Scientist: The target is a YlxR domain-containing protein from Nocardiopsaceae: MRQRARLDASGRLSPVRTCVGCRSRAAQSDLVRLVVEDGVVTPDPTRRMPGRGAYLHSDPQCWESAERRKVWSRVFPVPAGGLDTSRVAARVAAASHVGVGQASR

The starting binder is a nanobody, numbered sequentially along its chain: EVQLVESGGGLVQPGGSLRLSCAASGFTLSSHWMSWVRQAPGKGLEWVATINVKKSFTDYVDSVKGRFTISRDNAKKSLYLQMNSLRAEDTAVYYCAKLDQGPGGEDSRGQGTLVTVSS

The two are predicted to dock like this:
């Protein structure tokens, strides 16, 4: 039976999505939505950007798994120059520094 | 079990350079994103730089961009921070950190190495 919603880390109900990195199902609010614009995989934290979305934990291990398994080309159209995932990496790094003096990214 | 040992700190004049090193044990350094963070006297922790596993991504706090370079040598199980054009405001204890998932991702860091930038 497929779960359509679950409690997130804050205890709120949220739609269930699959993380493209670890392939685990999680509350949508525990994941960052990613879209592609002009070959750049772009975090969409408000989930308002148009286009096909994919979801990822903001976690270095999930990012590394997605890179290793070449997930981006399976979920997004790939232009001749390839996909730029550096903004996703920056988002993941920023999430790992919660409580340190740097402003969030 | 997890241990991170920072070294290479010292007293240096403004405009000078230092290279910090971090030796890791108790985990596979080459499998983790690594960061440098620092704490100036009387201040909170500040993130400085991050490098991913394959060295294809690095990022820096704006105040050190162009002056500091994070690097890693996976064969030597070491992380480095090359610091050039040092300024008085760079005075801090510098820590290397293993990034883990979720909030508080700097769960493991060493005892730090002191960098003092002063005439």
């Amino acid at each position: 039976m497929r779960q359509r919603a679950r409690l997130d880390a804050s205890g709120r109900l949220s739609p269930v999505r699959t993380c493209v990195g670890c392939r685990s199902r999680a509350a949508q609010s525990d994941l960052v939505r990613l879209v592609v614009e002009d070959g750049v995989v772009t975090p969409d934290p408000t989930r308002r950007m148009p286009g096909r979305g994919a979801y990822l934990h903001s976690d270095p291990q999930c990012w590394e798994s997605a890179e290793r398994r070449k997930v981006w080309s399976r979920v997004f159209p790939v232009p001749a120059g390839g996909l730029d995932t550096s903004r996703v990496a920056a988002r993941v790094a920023a999430a790992s520094h919660v409580g340190v003096g740097q402003a969030s990214r | 079990e997890v241990q991170l040992v920072e070294s290479g700190g010292g007293l240096v004049q403004p405009g000078g350079s230092l290279r910090l090193s971090c030796a890791a044990s108790g985990f596979t350094l080459s499998s983790h994103w690594m960061s440098w963070v620092r704490q100036a006297p009387g201040k909170g922790l500040e993130w400085v730089a991050t490098i991913n596993v394959k060295k294809s991504f690095t990022d820096y706090v704006d105040s050190v961009k162009g002056r500091f370079t994070i690097s890693r040598d996976n064969a030597k199980k070491s992380l480095y921070l090359q610091m050039n054009s040092l300024r008085a405001e760079d005075t801090a204890v510098y820590y290397c950190a293993k990034l883990d998932q979720g909030p508080g991702g700097e769960d493991s860091r060493g005892q730090g190495t002191l960098v003092t930038v002063s005439s």

Colleague: All structures here are predicted, and each mutation's effect is inferred from the modelled interface rather than measured.

Scientist: What does D to Y at position 107, in the binder's CDR3, do?

Colleague: It is predicted to weaken binding. D107 has no steady contact with the target, and the tyrosine mutant cannot be placed reliably, so the contacts don't explain the loss.

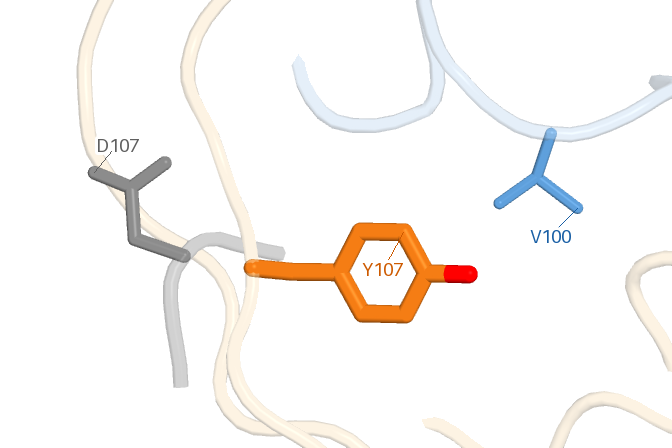
D to Y at position 107 with target V100, showing the old side chain in gray, the new in orange and the target in blue. Each close-up shows one of several predicted models, with close polar atoms joined by dashes; a bond that most other predictions lack is treated as absent in the text.

Scientist: What about V to K at position 53 in CDR2, with G to A at position 105 in CDR3?

Colleague: The modelled interaction gets weaker. In the parent, V53 rests against target E64, while G105 makes no lasting contact. Lysine might seem a natural partner for glutamate, but the mutant's placement is too uncertain to show any pairing, and either mutation could be responsible.

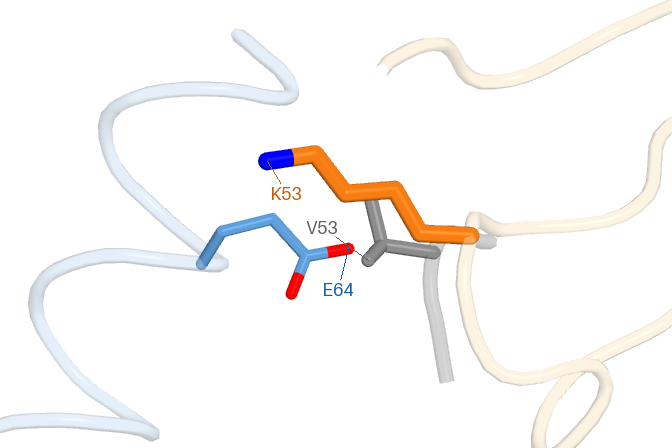
V to K at position 53, with target E64.

Scientist: And T to M at position 50 in CDR2, with E to S at position 106 in CDR3?

Colleague: The calculation disfavors that pair. T50 lies against target A93, E106 has no regular partner, and the mutant finds no clear binding mode. Methionine may be too long for the space, though its effect isn't isolated.

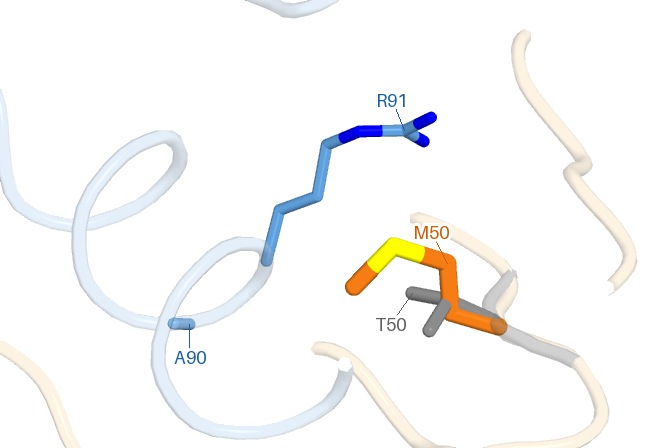
T to M at position 50, with target A90 and R91 and the parent overlaid on the new pose.

Scientist: Suppose E to S at position 106 comes with F to A at position 57, in CDR2.

Colleague: That is computed to be unfavorable. The F57 ring covers A89 and A90 on a target helix, and the mutant has no dependable pose. Losing that nonpolar cover is a plausible cause, but the serine may contribute.

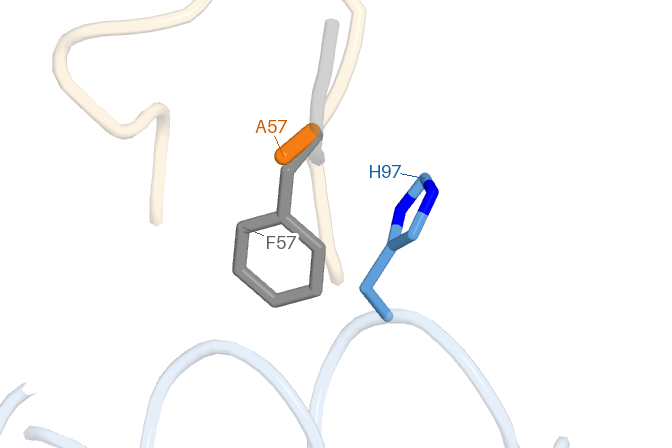
F to A at position 57, with target H97 and the parent overlaid on the new pose.

Scientist: How does D to P at position 100, in CDR3, fare?

Colleague: It is predicted to strengthen binding greatly, and this mutant becomes the parent. The aspartate only grazes target P60, whereas the proline sits against target S96. In the framework, W47 gains a backbone hydrogen bond to target G101, and V61 and D62 meet target A103 and S104, although T50 leaves target A93. Proline removes a charge and restricts the backbone, which may hold the loop in a shape that suits the helix.

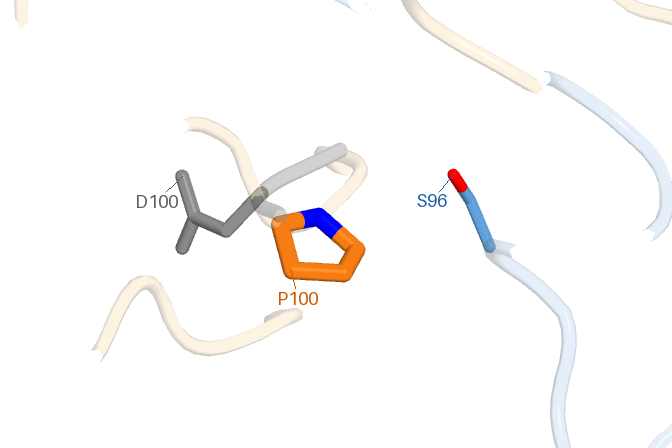
D to P at position 100, with target S96.

Scientist: Further along that loop, what about G to S at position 102?

Colleague: Predicted binding weakens. The glycine backbone hydrogen-bonds to target D59 and Q61, which serine only brushes. Binder Q101 and P103 pick up contacts with those residues, but P100 loses target S96 and Q101 loses target P60. Glycine probably permits a close approach that a side chain disturbs.

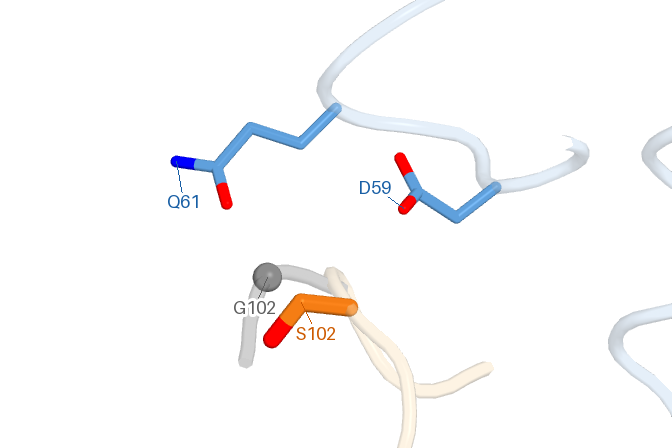
G to S at position 102, with target D59 and Q61.

Scientist: What happens with K to G at position 55, in CDR2?

Colleague: The modelled interaction gets stronger, so G55 is carried forward. Neither residue holds a contact with the target. Elsewhere, binder V37, T50 and Q101 gain packing against target V100, A93 and Q61, respectively, while L45 and W47 lose backbone hydrogen bonds to target G101, and V61 leaves target A103. The benefit looks indirect, perhaps because glycine eases the CDR2 turn.

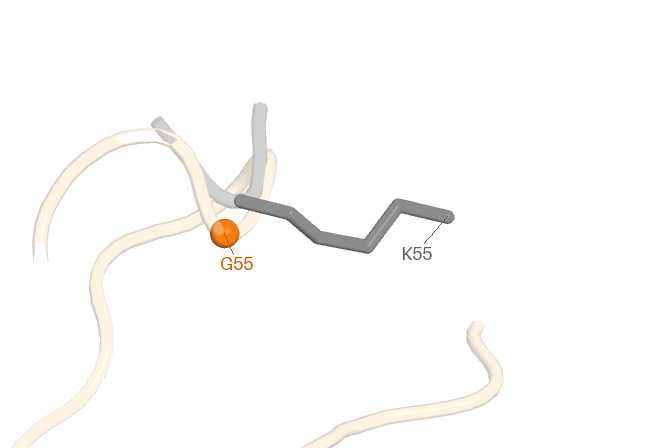
K to G at position 55, with no target residue near enough to draw.

Scientist: And P to Q at position 103, in CDR3?

Colleague: Predicted binding is essentially unchanged, and the parent stays. Proline only skims target Q61 and glutamine finds no steady partner, suggesting that this side chain contributes little.

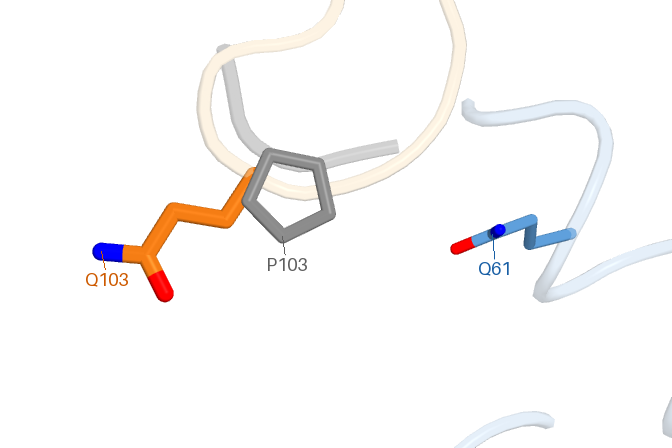
P to Q at position 103, with target Q61.

Scientist: What does F to D at position 57 do?

Colleague: It is computed to be highly unfavorable. The parent's ring lies across target S86, A89 and A90, while the mutant has no convincing placement. A short, charged side chain is probably a poor match for alanine methyl groups, which cannot replace the water around a carboxylate.

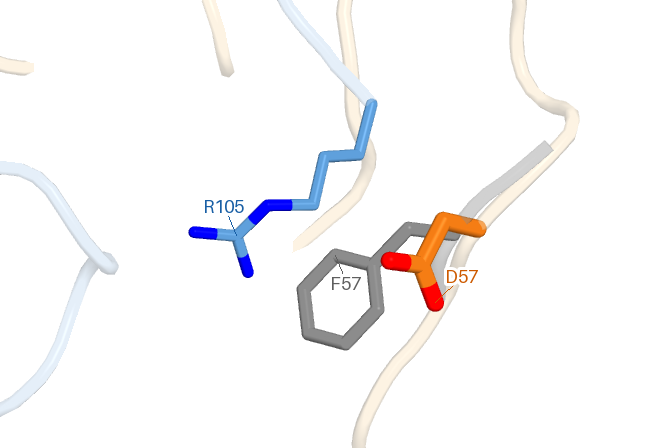
F to D at position 57, with target R105 and the parent overlaid on the new pose.

Scientist: And F to L at position 57?

Colleague: That too is predicted to weaken binding sharply. Leucine still reaches target S86 and A89 and adds W63, but gives up A90. Being hydrophobic is apparently not enough, and the broad, flat ring may cover this stretch of helix better than a branched chain.

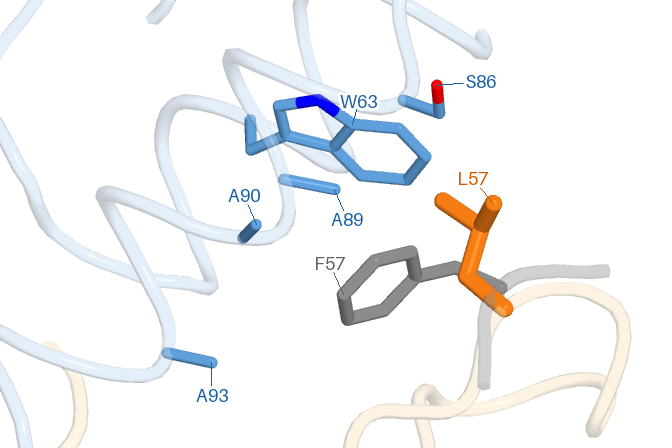
F to L at position 57, with target W63, S86, A89, A90 and A93.

Scientist: In CDR1, what about W to I at position 33?

Colleague: The modelled interaction becomes much weaker. W33 spans two target helices, touching P60, W63 and E64 on one and A89, V92 and A93 on the other, and it hydrogen-bonds to E64. The mutant's pose is uncertain. Isoleucine has neither the indole's reach nor its hydrogen-bond donor, which likely accounts for the loss.

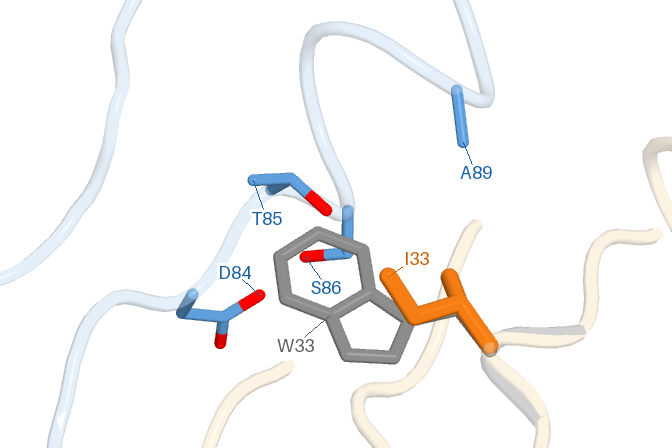
W to I at position 33, with target D84, T85, S86 and A89 and the parent overlaid on the new pose.

Scientist: How about N to I at position 52, in CDR2?

Colleague: The calculation strongly disfavors it. Asparagine hydrogen-bonds to target E64, whereas isoleucine leans on target W63 and the binder shifts. W33 loses its packing against E64, V53 loses its backbone hydrogen bond to that glutamate, and P100 comes away from target S96. N52 therefore seems to help position several binder residues at once.

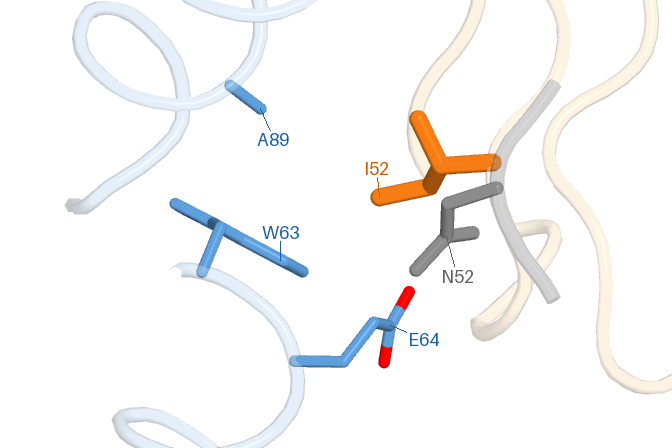
N to I at position 52, with target W63, E64 and A89.

Scientist: What of N to D at position 52, together with P to A at position 103?

Colleague: Binding is predicted to be far weaker. The parent's N52 bonds to target E64 and its P103 hardly reaches target Q61, while the mutant cannot be positioned with confidence. Aspartate keeps asparagine's shape but would face the glutamate with a negative charge and no donor. That is the likelier cause, although the two mutations aren't separated.

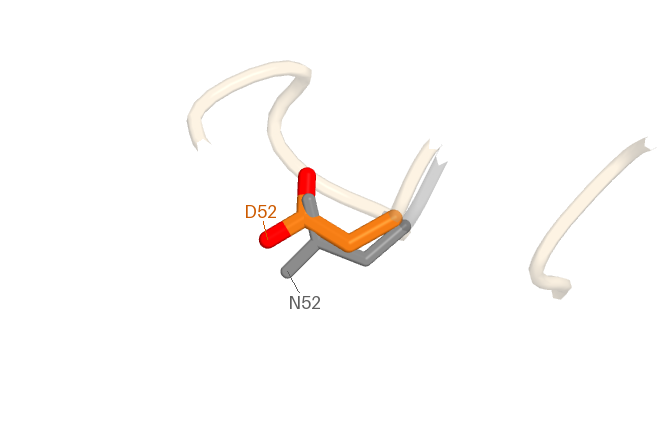
N to D at position 52, with the parent overlaid on the new pose and no target residue near enough to draw.

Scientist: And F to E at position 57, with P to S at position 100?

Colleague: Together they are computed to be very unfavorable. They remove the ring on target S86, A89 and A90 and the proline on target S96, and no reliable arrangement emerges. Charge on a mostly nonpolar patch, a looser CDR3, or both could be to blame.

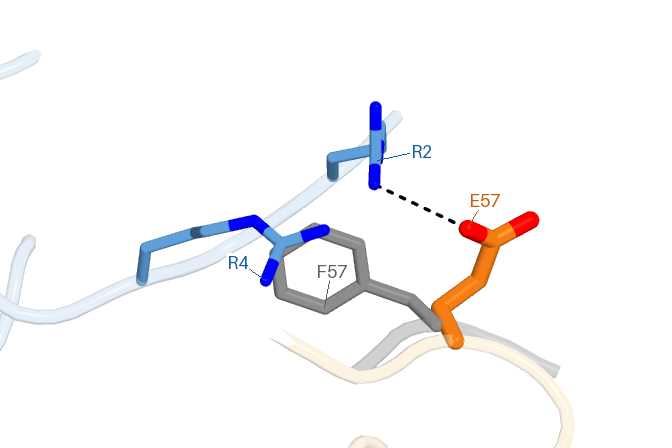
F to E at position 57, with target R2 and R4 and the parent overlaid on the new pose.

Scientist: What about L to F at position 29 in CDR1, with L to H at position 99 in CDR3?

Colleague: The pair is predicted to strengthen binding, and both pass into the parent. L99 touches target S96 and H97, whereas histidine fits against A93, S96 and V98 and hydrogen-bonds to S96. Position 29 has no steady contact either way. Meanwhile, binder V37 loses target V100, and K65 comes near the like-charged target R105. A ring that both packs and bonds to serine is an appealing explanation, but F29 could help indirectly.

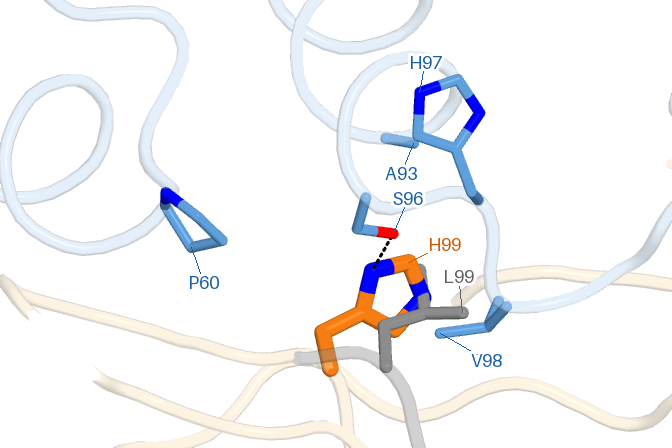
L to H at position 99, with target P60, A93, S96, H97 and V98.

Scientist: How do N to Y at position 52 and F to I at position 57 fare together?

Colleague: They are heavily disfavored by the calculation. The amide that bonds to target E64 and the ring over target S86, A89 and A90 are both replaced, and the pose is unresolved. Tyrosine may be too bulky at one site, and isoleucine may cover too little at the other.

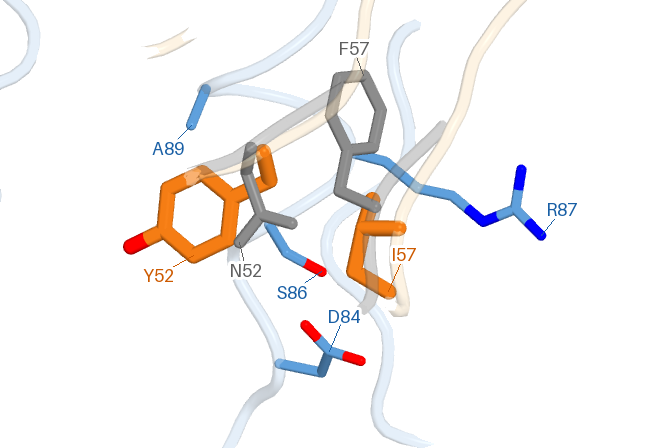
N to Y at position 52 and F to I at position 57, with target D84, S86, R87 and A89 and the parent overlaid on the new pose.

Scientist: And F to N at position 57, with G to R at position 102?

Colleague: The modelled interaction weakens greatly. In the parent, F57 covers its helical patch and the G102 backbone bonds to target D59, but the mutant has no trustworthy placement. A small polar amide may serve that patch poorly, and arginine could crowd the loop. Their shares of the loss are unknown.

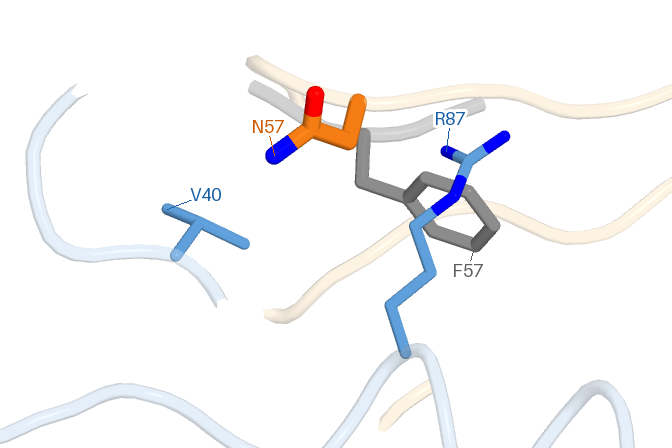
F to N at position 57, with target V40 and R87 and the parent overlaid on the new pose.

Scientist: What does W to K at position 33 do?

Colleague: It is predicted to weaken binding severely. Tryptophan's packing between the helices and its bond to target E64 give way to an ill-defined pose. Lysine could in principle pair with E64, but like isoleucine it probably cannot replace the wide aromatic surface.

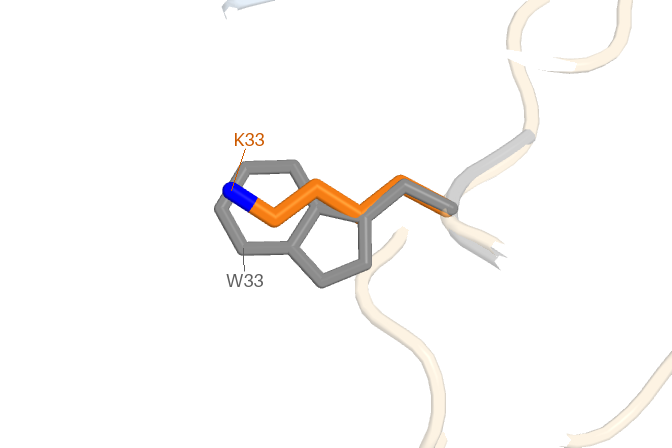
W to K at position 33, with the parent overlaid on the new pose and no target residue near enough to draw.

Scientist: Which design comes out best overall?

Colleague: The one combining L to F at position 29, K to G at position 55, L to H at position 99 and D to P at position 100. Its interface is confidently modelled, and its predicted binding is far stronger than the starting design's. Its sequence is: EVQLVESGGGLVQPGGSLRLSCAASGFTFSSHWMSWVRQAPGKGLEWVATINVKGSFTDYVDSVKGRFTISRDNAKKSLYLQMNSLRAEDTAVYYCAKHPQGPGGEDSRGQGTLVTVSS

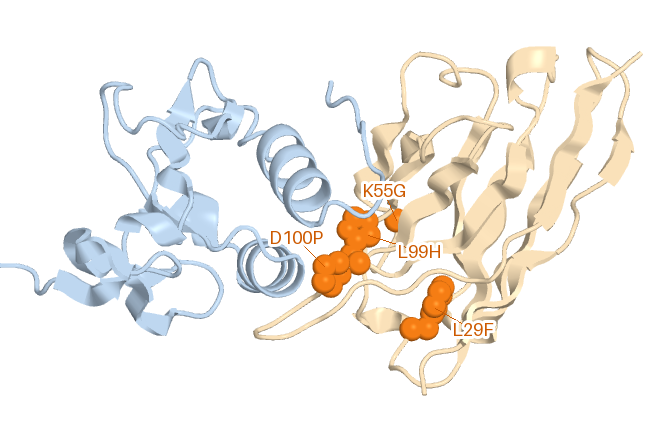
The final complex, with the target in pale blue, the binder in pale orange and side chains that differ from the start as orange spheres.

Scientist: So what does this target want from a binder?

Colleague: The predictions favor broad aromatic side chains against its helices, with binder W33 bridging both and F57 covering target S86, A89 and A90. They also favor hydrogen-bond donors around target E64, supplied by W33, N52 and the backbone of V53.

In CDR3, they favor proline at 100 against target S96 and glycine at 102 bonding to target D59, with Q101 between them resting on target P60 and Q61. H99 adds packing and a hydrogen bond at target S96, though it is only assessed alongside F29. Glycine at 55 is favored without any steady contact, and position 103 tolerates glutamine. In the framework, W47 meets target Q102 and D62 forms a salt bridge with target R105, but no mutant tests either.

The calculations argue against smaller or charged replacements for W33 and F57, even hydrophobic ones, against a nonpolar or probably an acidic residue at 52, and against adding a side chain at 102.